One valine on a strand of this target, a MaoC-like domain-containing protein from Gammaproteobacteria, meets both interface helices of a 71-residue minibinder. No experiment lies behind what follows: structures and binding outcomes alike are computed.

The target: MLFFENIPVGYSSEVGTWQLNDADVIKFAKVWDPHTYHTDQKAAEASVFGELVASSLHIFAICTRLFHDHADKIQVIAMLGKDRIRLPKPARASDFLIYNTVCIDAESSNSKPDRGIIVLSDTLARDTGEVVMTQEVTLMVSRLSDQYQFSEG

The starting binder: NPSESFRLLIIYATLLELLEEAKRRKRRREAARAGGDDGDDVDELIEEDEKSIRKLERVIPIIQERLRQAQ

Structure prediction before any mutation:
């Protein structure tokens, strides 16, 4: 279990990995994002991408799934937002993806001593190092009850 | 530790690229403001860029030092 005190600025973790495949890419996109370059091999080969690529919605879903599957669970009270989402390269239907997170900001709450706010910088990359997605996630995280003092400023 | 070294290298390179992107975006917005071709809230957007730059400038040395230790 990871509480606010366990996630200082500079904390980093490999959250998980994911092997994409054609069938799952097509299945997801037929439901949620039915562009032909996500659903049809020939159309994808003729597209600007030159091959079958995953929907960006699928990529975000994978990251959320890996976050939940991570054995060392961050004690999230609420997600407050996602910002600065970038997709520098497409995820190919054959890619092996590695999801990493870094804490870039951590602020305790003076008015709510049971919690703090962190900002995570997330990177999803191919196993060869090319970055497919980056984002910032702002989380409200529980504090250890014996690690905080209530302050009325 | 080679696998930690590779992971930290990807993270470090990504943070550097994000920092450069934030600096470029800030310069673009400052130029738009000076030329009068800006939106209603350009000052707030520039302040958001400055906050991002400060966060990235704080974390990059931490990751860089860990990368050195892992090599």
């Amino acid at each position: 279990m990871l509480f606010f005190e366990n996630i200082p600025v500079g904390y980093s973790s490999e959250v998980g990995t994911w092997q994409l495949n054609d069938a799952d890419v097509i299945k997801f996109a037929k439901v949620w994002d039915p562009h032909t370059y996500h659903t049809d091999q020939k159309a994808a080969e003729a597209s600007v991408f030159g091959e079958l690529v995953a929907s960006s919605l699928h990529i975000f879903a994978i990251c959320t799934r890996l976050f939940h599957d991570h054995a060392d669970k961050i004690q999230v009270i609420a997600m407050l937002g996602k910002d600065r989402i970038r997709l520098p390269k497409p995820a190919r239907a054959s890619d092996f993806l590695i999801y990493n997170t870094v804490c870039i900001d951590a602020e305790s709450s003076n008015s709510k001593p049971d919690r703090g706010i962190i900002v995570l910088s997330d990177t999803l990359a191919r196993d060869t190092g090319e970055v497919v997605m980056t984002q910032e996630v702002t989380l409200m995280v529980s504090r250890l009850s014996d690690q905080y003092q209530f302050s009325e400023g | 530790n080679p696998s930690e070294s590779f992971r930290l290298l990807i993270i470090y390179a990504t943070l550097l690229e994000l920092l450069e992107e934030a600096k470029r975006r800030k310069r673009r917005r400052e130029a738009a403001r000076a030329g009068g071709d800006d939106g209603d809230d350009v000052d707030e957007l520039i302040e958001e860029d400055e906050k991002s730059i400060r966060k990235l400038e704080r974390v990059i040395p931490i990751i860089q030092e860990r990368l050195r230790q892992a090599q």

That valine is the target's V102, touched by the binder's I11 on helix 1 and I63 on helix 2. Each mutant is compared with the baseline, the best design so far, and mutations are always in the binder.

## Mutant 1: positions 18 and 21

L to F at position 18 and E to A at position 21 are predicted to weaken binding. F18 rests on the target's T134, which leucine only grazed, while A21 gives up a salt bridge to the target's R86. Either mutation could be responsible.

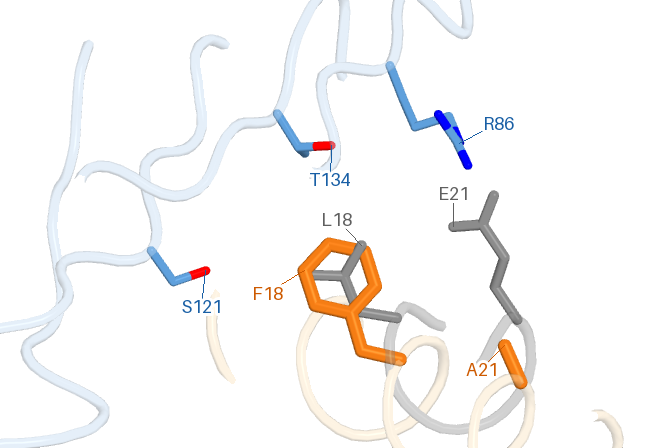
Positions 18 (L to F) and 21 (E to A) near R86, S121 and T134, with old side chains gray, new ones orange and target residues blue. Each close-up shows one of several predicted models, with close polar atoms joined by dashes; the text follows the consensus of the predictions, so the two can differ.

## Mutant 2: positions 11 and 52

With I to Y at position 11 and S to Q at position 52, predicted binding falls sharply, and no reliable pose emerges. I11 sat against the target's N100 and V102, where a ring may be too bulky, though Q52 could contribute.

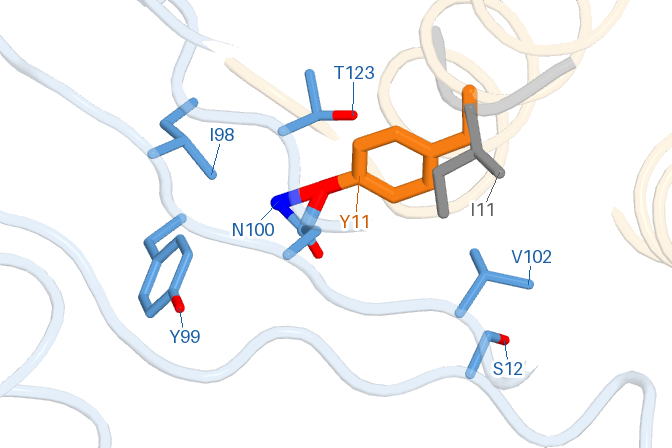
I to Y at position 11, near the target's N100 and V102.

## Mutant 3: positions 17 and 21

E to V at position 17 and E to D at position 21 give about as good a predicted binder as the baseline. Position 17 makes no lasting contact either way. The shorter D21 loses the salt bridge to the target's R86, suggesting that bridge is dispensable.

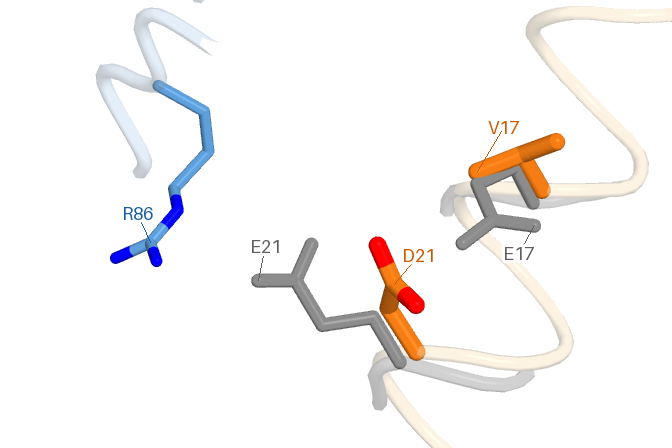
E to V at position 17 and E to D at 21, with the target's R86.

## Mutant 4: positions 15 and 21

L to Y at position 15 and E to W at position 21 make modelled binding much worse. Y15 reaches the target's V102 and hydrogen-bonds to S121, which leucine only brushed. W21 touches R86 without the salt bridge. The new contacts don't explain the drop.

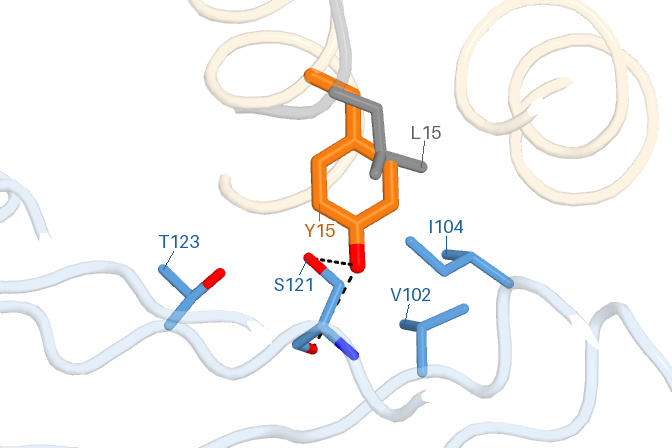
L to Y at position 15, near the target's V102 and S121.

## Mutant 5: positions 15 and 25

L to I at position 15 and R to E at position 25 send predicted binding far down. E25 removes a like-charge pairing with the target's R86, but I15 only skims S121, and the binder's I63 loses the target's V102. Isoleucine branches near the backbone, which may disturb how the helices sit.

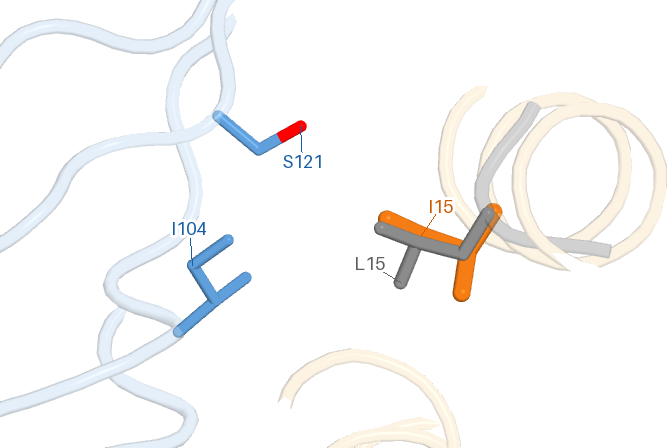
L to I at position 15, near the target's I104 and S121.

## Mutant 6: positions 58 and 62

R to M at position 58 and I to L at position 62 yield a poorer predicted binder. M58 hardly reaches the target's V9, where arginine lay, and L62 keeps V9 but loses G10. Thinner coverage of this patch is a plausible cause.

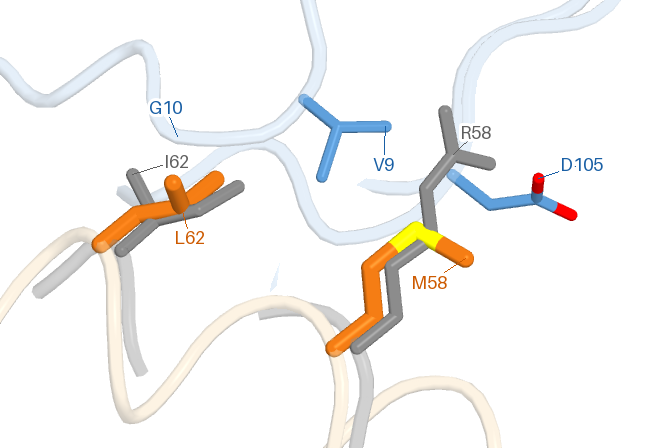
R to M at position 58 and I to L at 62, near the target's V9 and G10.

## Mutant 7: positions 15 and 59

L to I at position 15 and V to I at position 59 are expected to weaken binding greatly. The binder can no longer be placed with confidence. V59 sat against the target's V9 and I104, perhaps with little room to spare, but I15 is also a suspect.

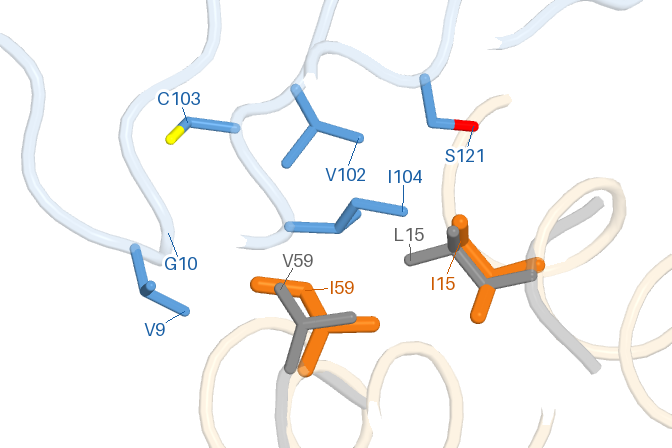
L to I at position 15 and V to I at 59, near the target's V9, I104 and S121.

## Mutant 8: positions 3 and 7

With S to R at position 3 and R to S at position 7, predicted binding rises, and this becomes the baseline. Previously idle, position 3 now forms a salt bridge with the target's E14. R7 leaned on E14 and N100 and hydrogen-bonded to S12; the small S7 hydrogen-bonds to E14 and N100. The binder's F6 also gains the target's I98. Moving the arginine a turn along the helix seems to suit these polar partners, though the mutations can't be credited separately.

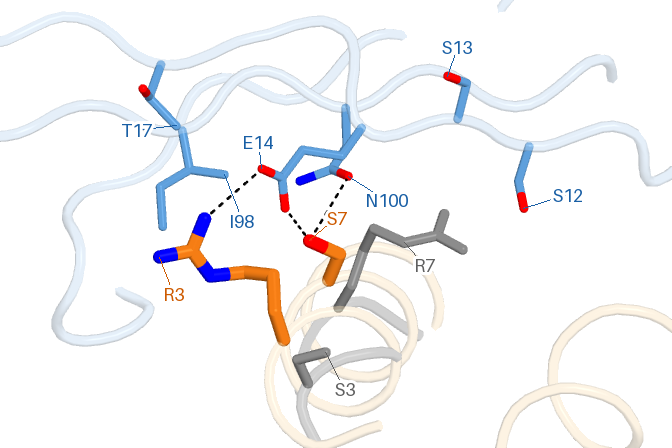
S to R at position 3 and R to S at 7, near the target's S12, E14 and N100.

## Mutant 9: positions 55 and 66

K to R at position 55 and R to K at position 66 produce a better predicted binder, and both carry forward. R55 keeps the salt bridge to the target's D105 and adds contact with I104. K66, like the arginine before it, hydrogen-bonds to S12 and the G10 backbone. Arginine's broader tip at 55 may explain the gain, but it isn't tested alone.

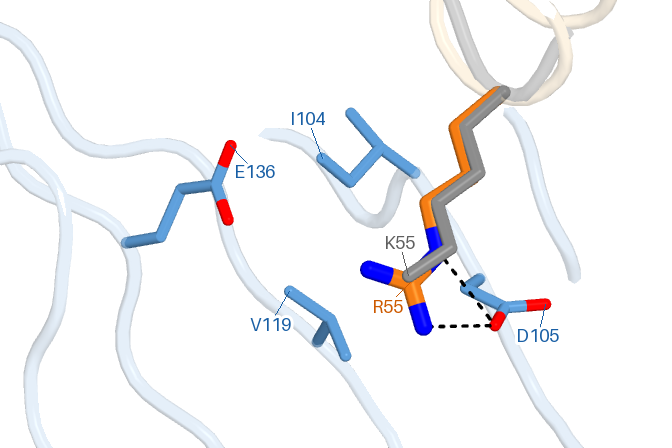
K to R at position 55, near the target's I104 and D105.

## Mutant 10: positions 2 and 59

P to A at position 2 and V to A at position 59 leave modelled binding about the same, so the baseline stays. Position 2 has no stable target contact before or after. A59 loses the target's V9 but keeps I104, so a smaller side chain appears tolerable.

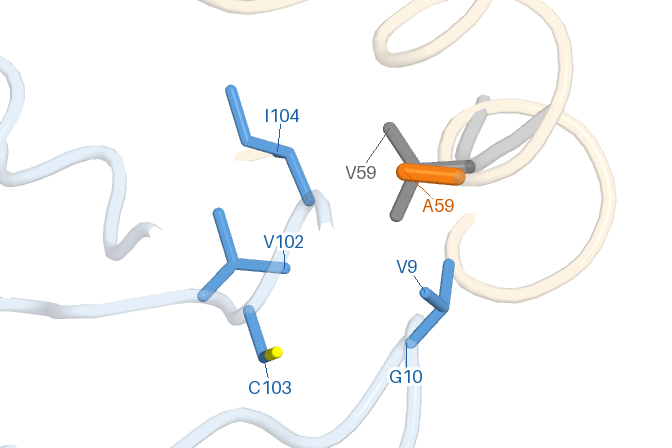
V to A at position 59, near the target's V9 and I104.

## Mutant 11: positions 6 and 11

After F to L at position 6 and I to M at position 11, predicted binding is roughly flat. L6 keeps the target's D127 but loses I98 and G129. Flexible M11 retains N100 and V102 and adds S12, while the binder's R55 slips off I104. Gains and losses may cancel.

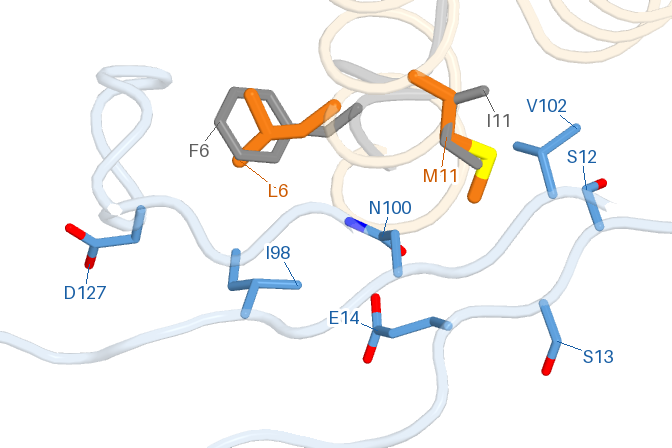
F to L at position 6 and I to M at 11, near the target's I98, V102 and D127.

## Mutant 12: positions 52 and 59

S to D at position 52 and V to Y at position 59 give a far weaker predicted binder, with no dependable pose. S52 only brushed the target's R84, so crowding by tyrosine in valine's place against V9 and I104 seems the likelier cause.

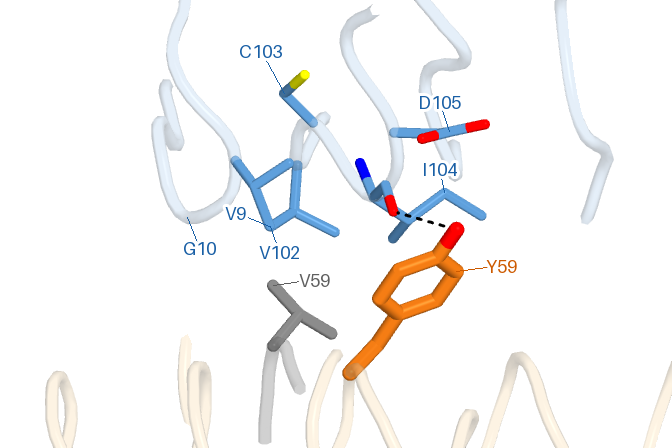
V to Y at position 59, near the target's V9 and I104.

## Mutant 13: positions 6 and 58

F to P at position 6 and R to F at position 58 are predicted to worsen binding. F58 still covers the target's V9, but P6 loses I98, D127 and G129, and the binder's R3 loses its bridge to E14. Proline may distort the start of helix 1.

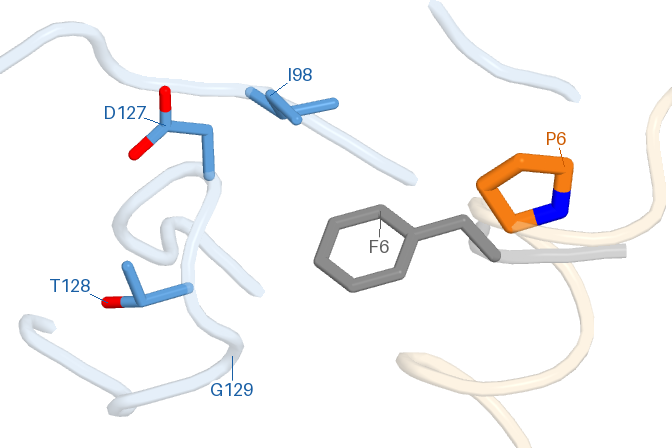
F to P at position 6, near the target's I98, D127 and G129.

## Mutant 14: positions 6 and 55

With F to Y at position 6 and R to T at position 55, computed binding goes down. Y6 keeps the target's I98 and adds hydrogen bonds to the D127 and G129 backbone. Short, neutral T55 keeps I104 but loses the D105 salt bridge, which may be the greater cost.

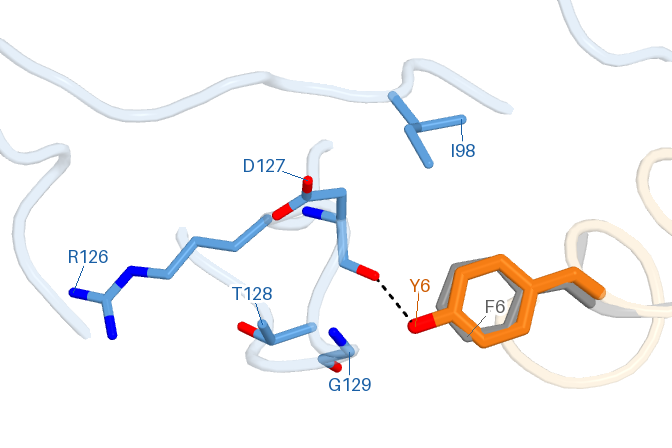
F to Y at position 6, near the target's I98, D127 and G129.

## Mutant 15: positions 59 and 66

V to Y at position 59 and K to I at position 66 make a much poorer predicted binder, whose placement is uncertain. This echoes mutant 12, again suggesting crowding at 59. Isoleucine's side chain also cannot replace lysine's hydrogen bonds to the target's G10 and S12.

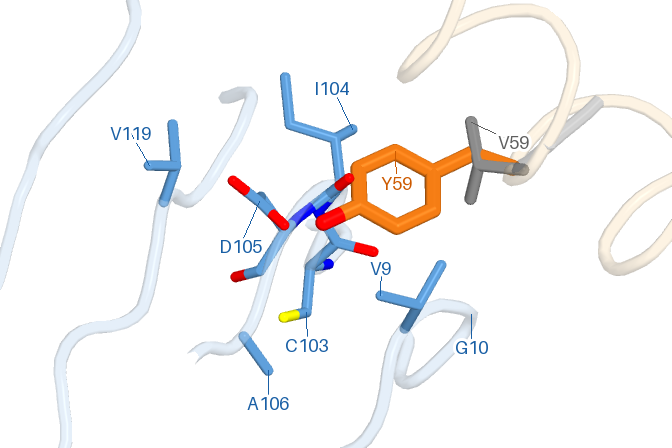
V to Y at position 59, laid onto the earlier design's pose near the target's V9 and I104.

## Mutant 16: positions 21 and 52

E to Q at position 21 and S to E at position 52 make little difference to predicted binding. Q21 drops the salt bridge to the target's R86. E52 forms one with R84, which serine only grazed, but also approaches the like-charged E136. These effects may offset each other.

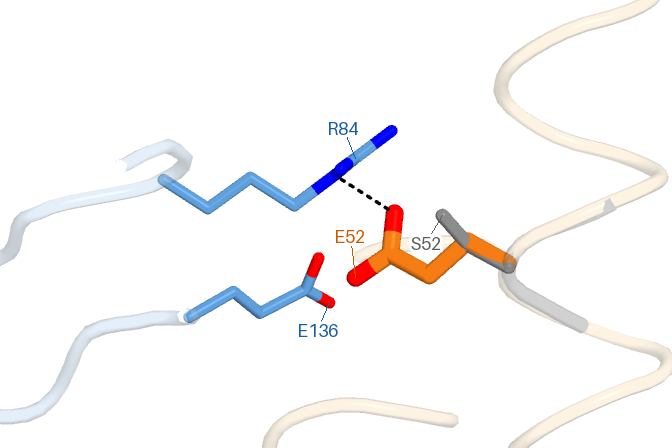
S to E at position 52, with the target's R84 and E136.

## Mutant 17: positions 59 and 62

V to I at position 59 and I to R at position 62 take predicted binding steeply down. I59 adds the target's G10 and V102 to its contacts. R62 loses G10 but hydrogen-bonds to the V9 backbone, and the binder's R58 gains a salt bridge to D105. The contacts don't account for the fall; extra bulk at 59 or charge at 62 might.

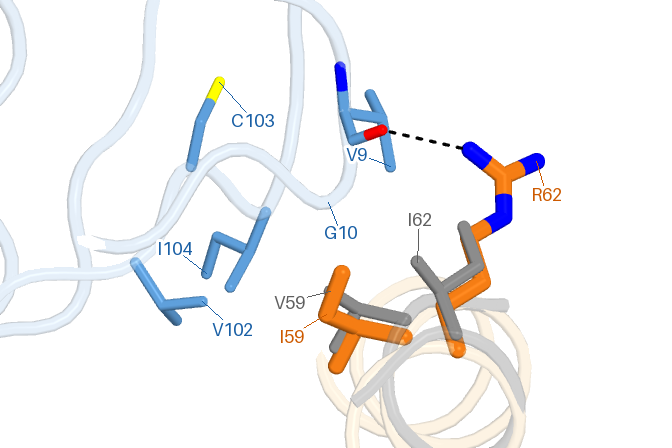
V to I at position 59 and I to R at 62, near the target's V9, G10 and V102.

## Mutant 18: positions 15 and 59

L to K at position 15 and V to A at position 59 give a weaker predicted binder. L15 touches the target's V102 in this baseline; K15 trades that for hydrogen bonds to S121 and T123. A59 again loses V9, and the binder's R3 and T14 lose packing against E14 and T123. Since A59 was tolerated in mutant 10, suspicion falls on a charge replacing hydrophobic contact at 15.

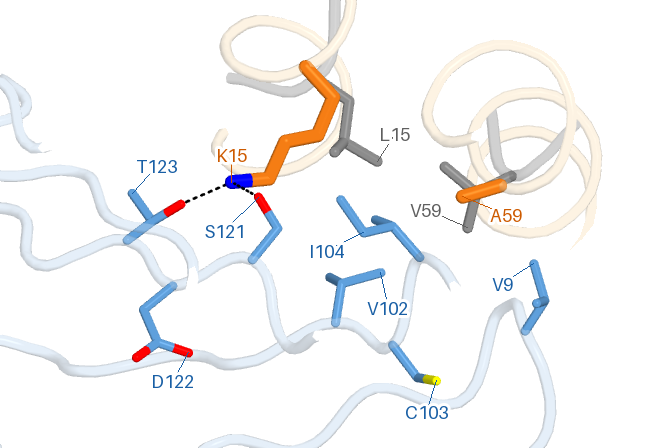
L to K at position 15 and V to A at 59, near the target's V9, V102 and S121.

## What this target wants

The best design is mutant 9, carrying R3, S7, R55 and K66. It is predicted to bind far better than the start, with a confidently modelled interface.

Its sequence: NPRESFSLLIIYATLLELLEEAKRRKRRREAARAGGDDGDDVDELIEEDEKSIRRLERVIPIIQEKLRQAQ

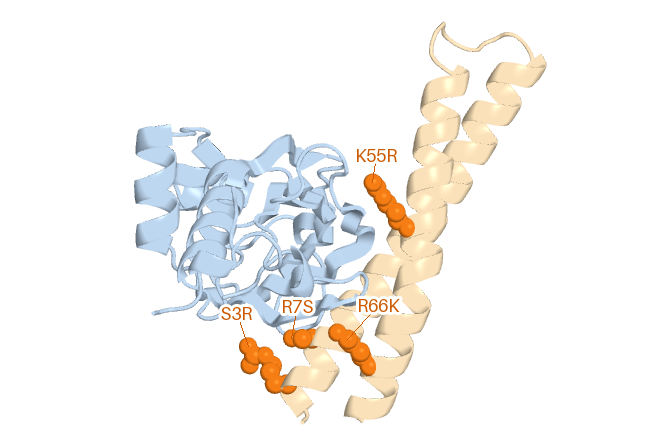
The final complex, target pale blue and binder pale orange, with side chains that differ from the start as orange spheres.

The predictions favor a hydrophobic center of modest side chains: the binder's I11, L15 and I63 around the target's V102, and V59 and I62 over the patch formed by V9, G10 and I104. Alongside, the binder's F6, I10 and T14 cover the target's I98, A125, G129 and T123, and R58 lies on V9.

Around that center, they favor matched polar partners: the binder's R3 and S7 for the target's E14 and N100, R55 for D105, and K66 for S12 and the G10 backbone. Salt bridges to the target's R84 and R86 appear optional.

Because mutations come in pairs, the cautions are inferences. The predictions argue against anything larger than valine at binder position 59, replacing leucine at 15, tyrosine at 11, proline at 6, and losing the positive charge at 55. Extra contacts alone do not guarantee better predicted binding.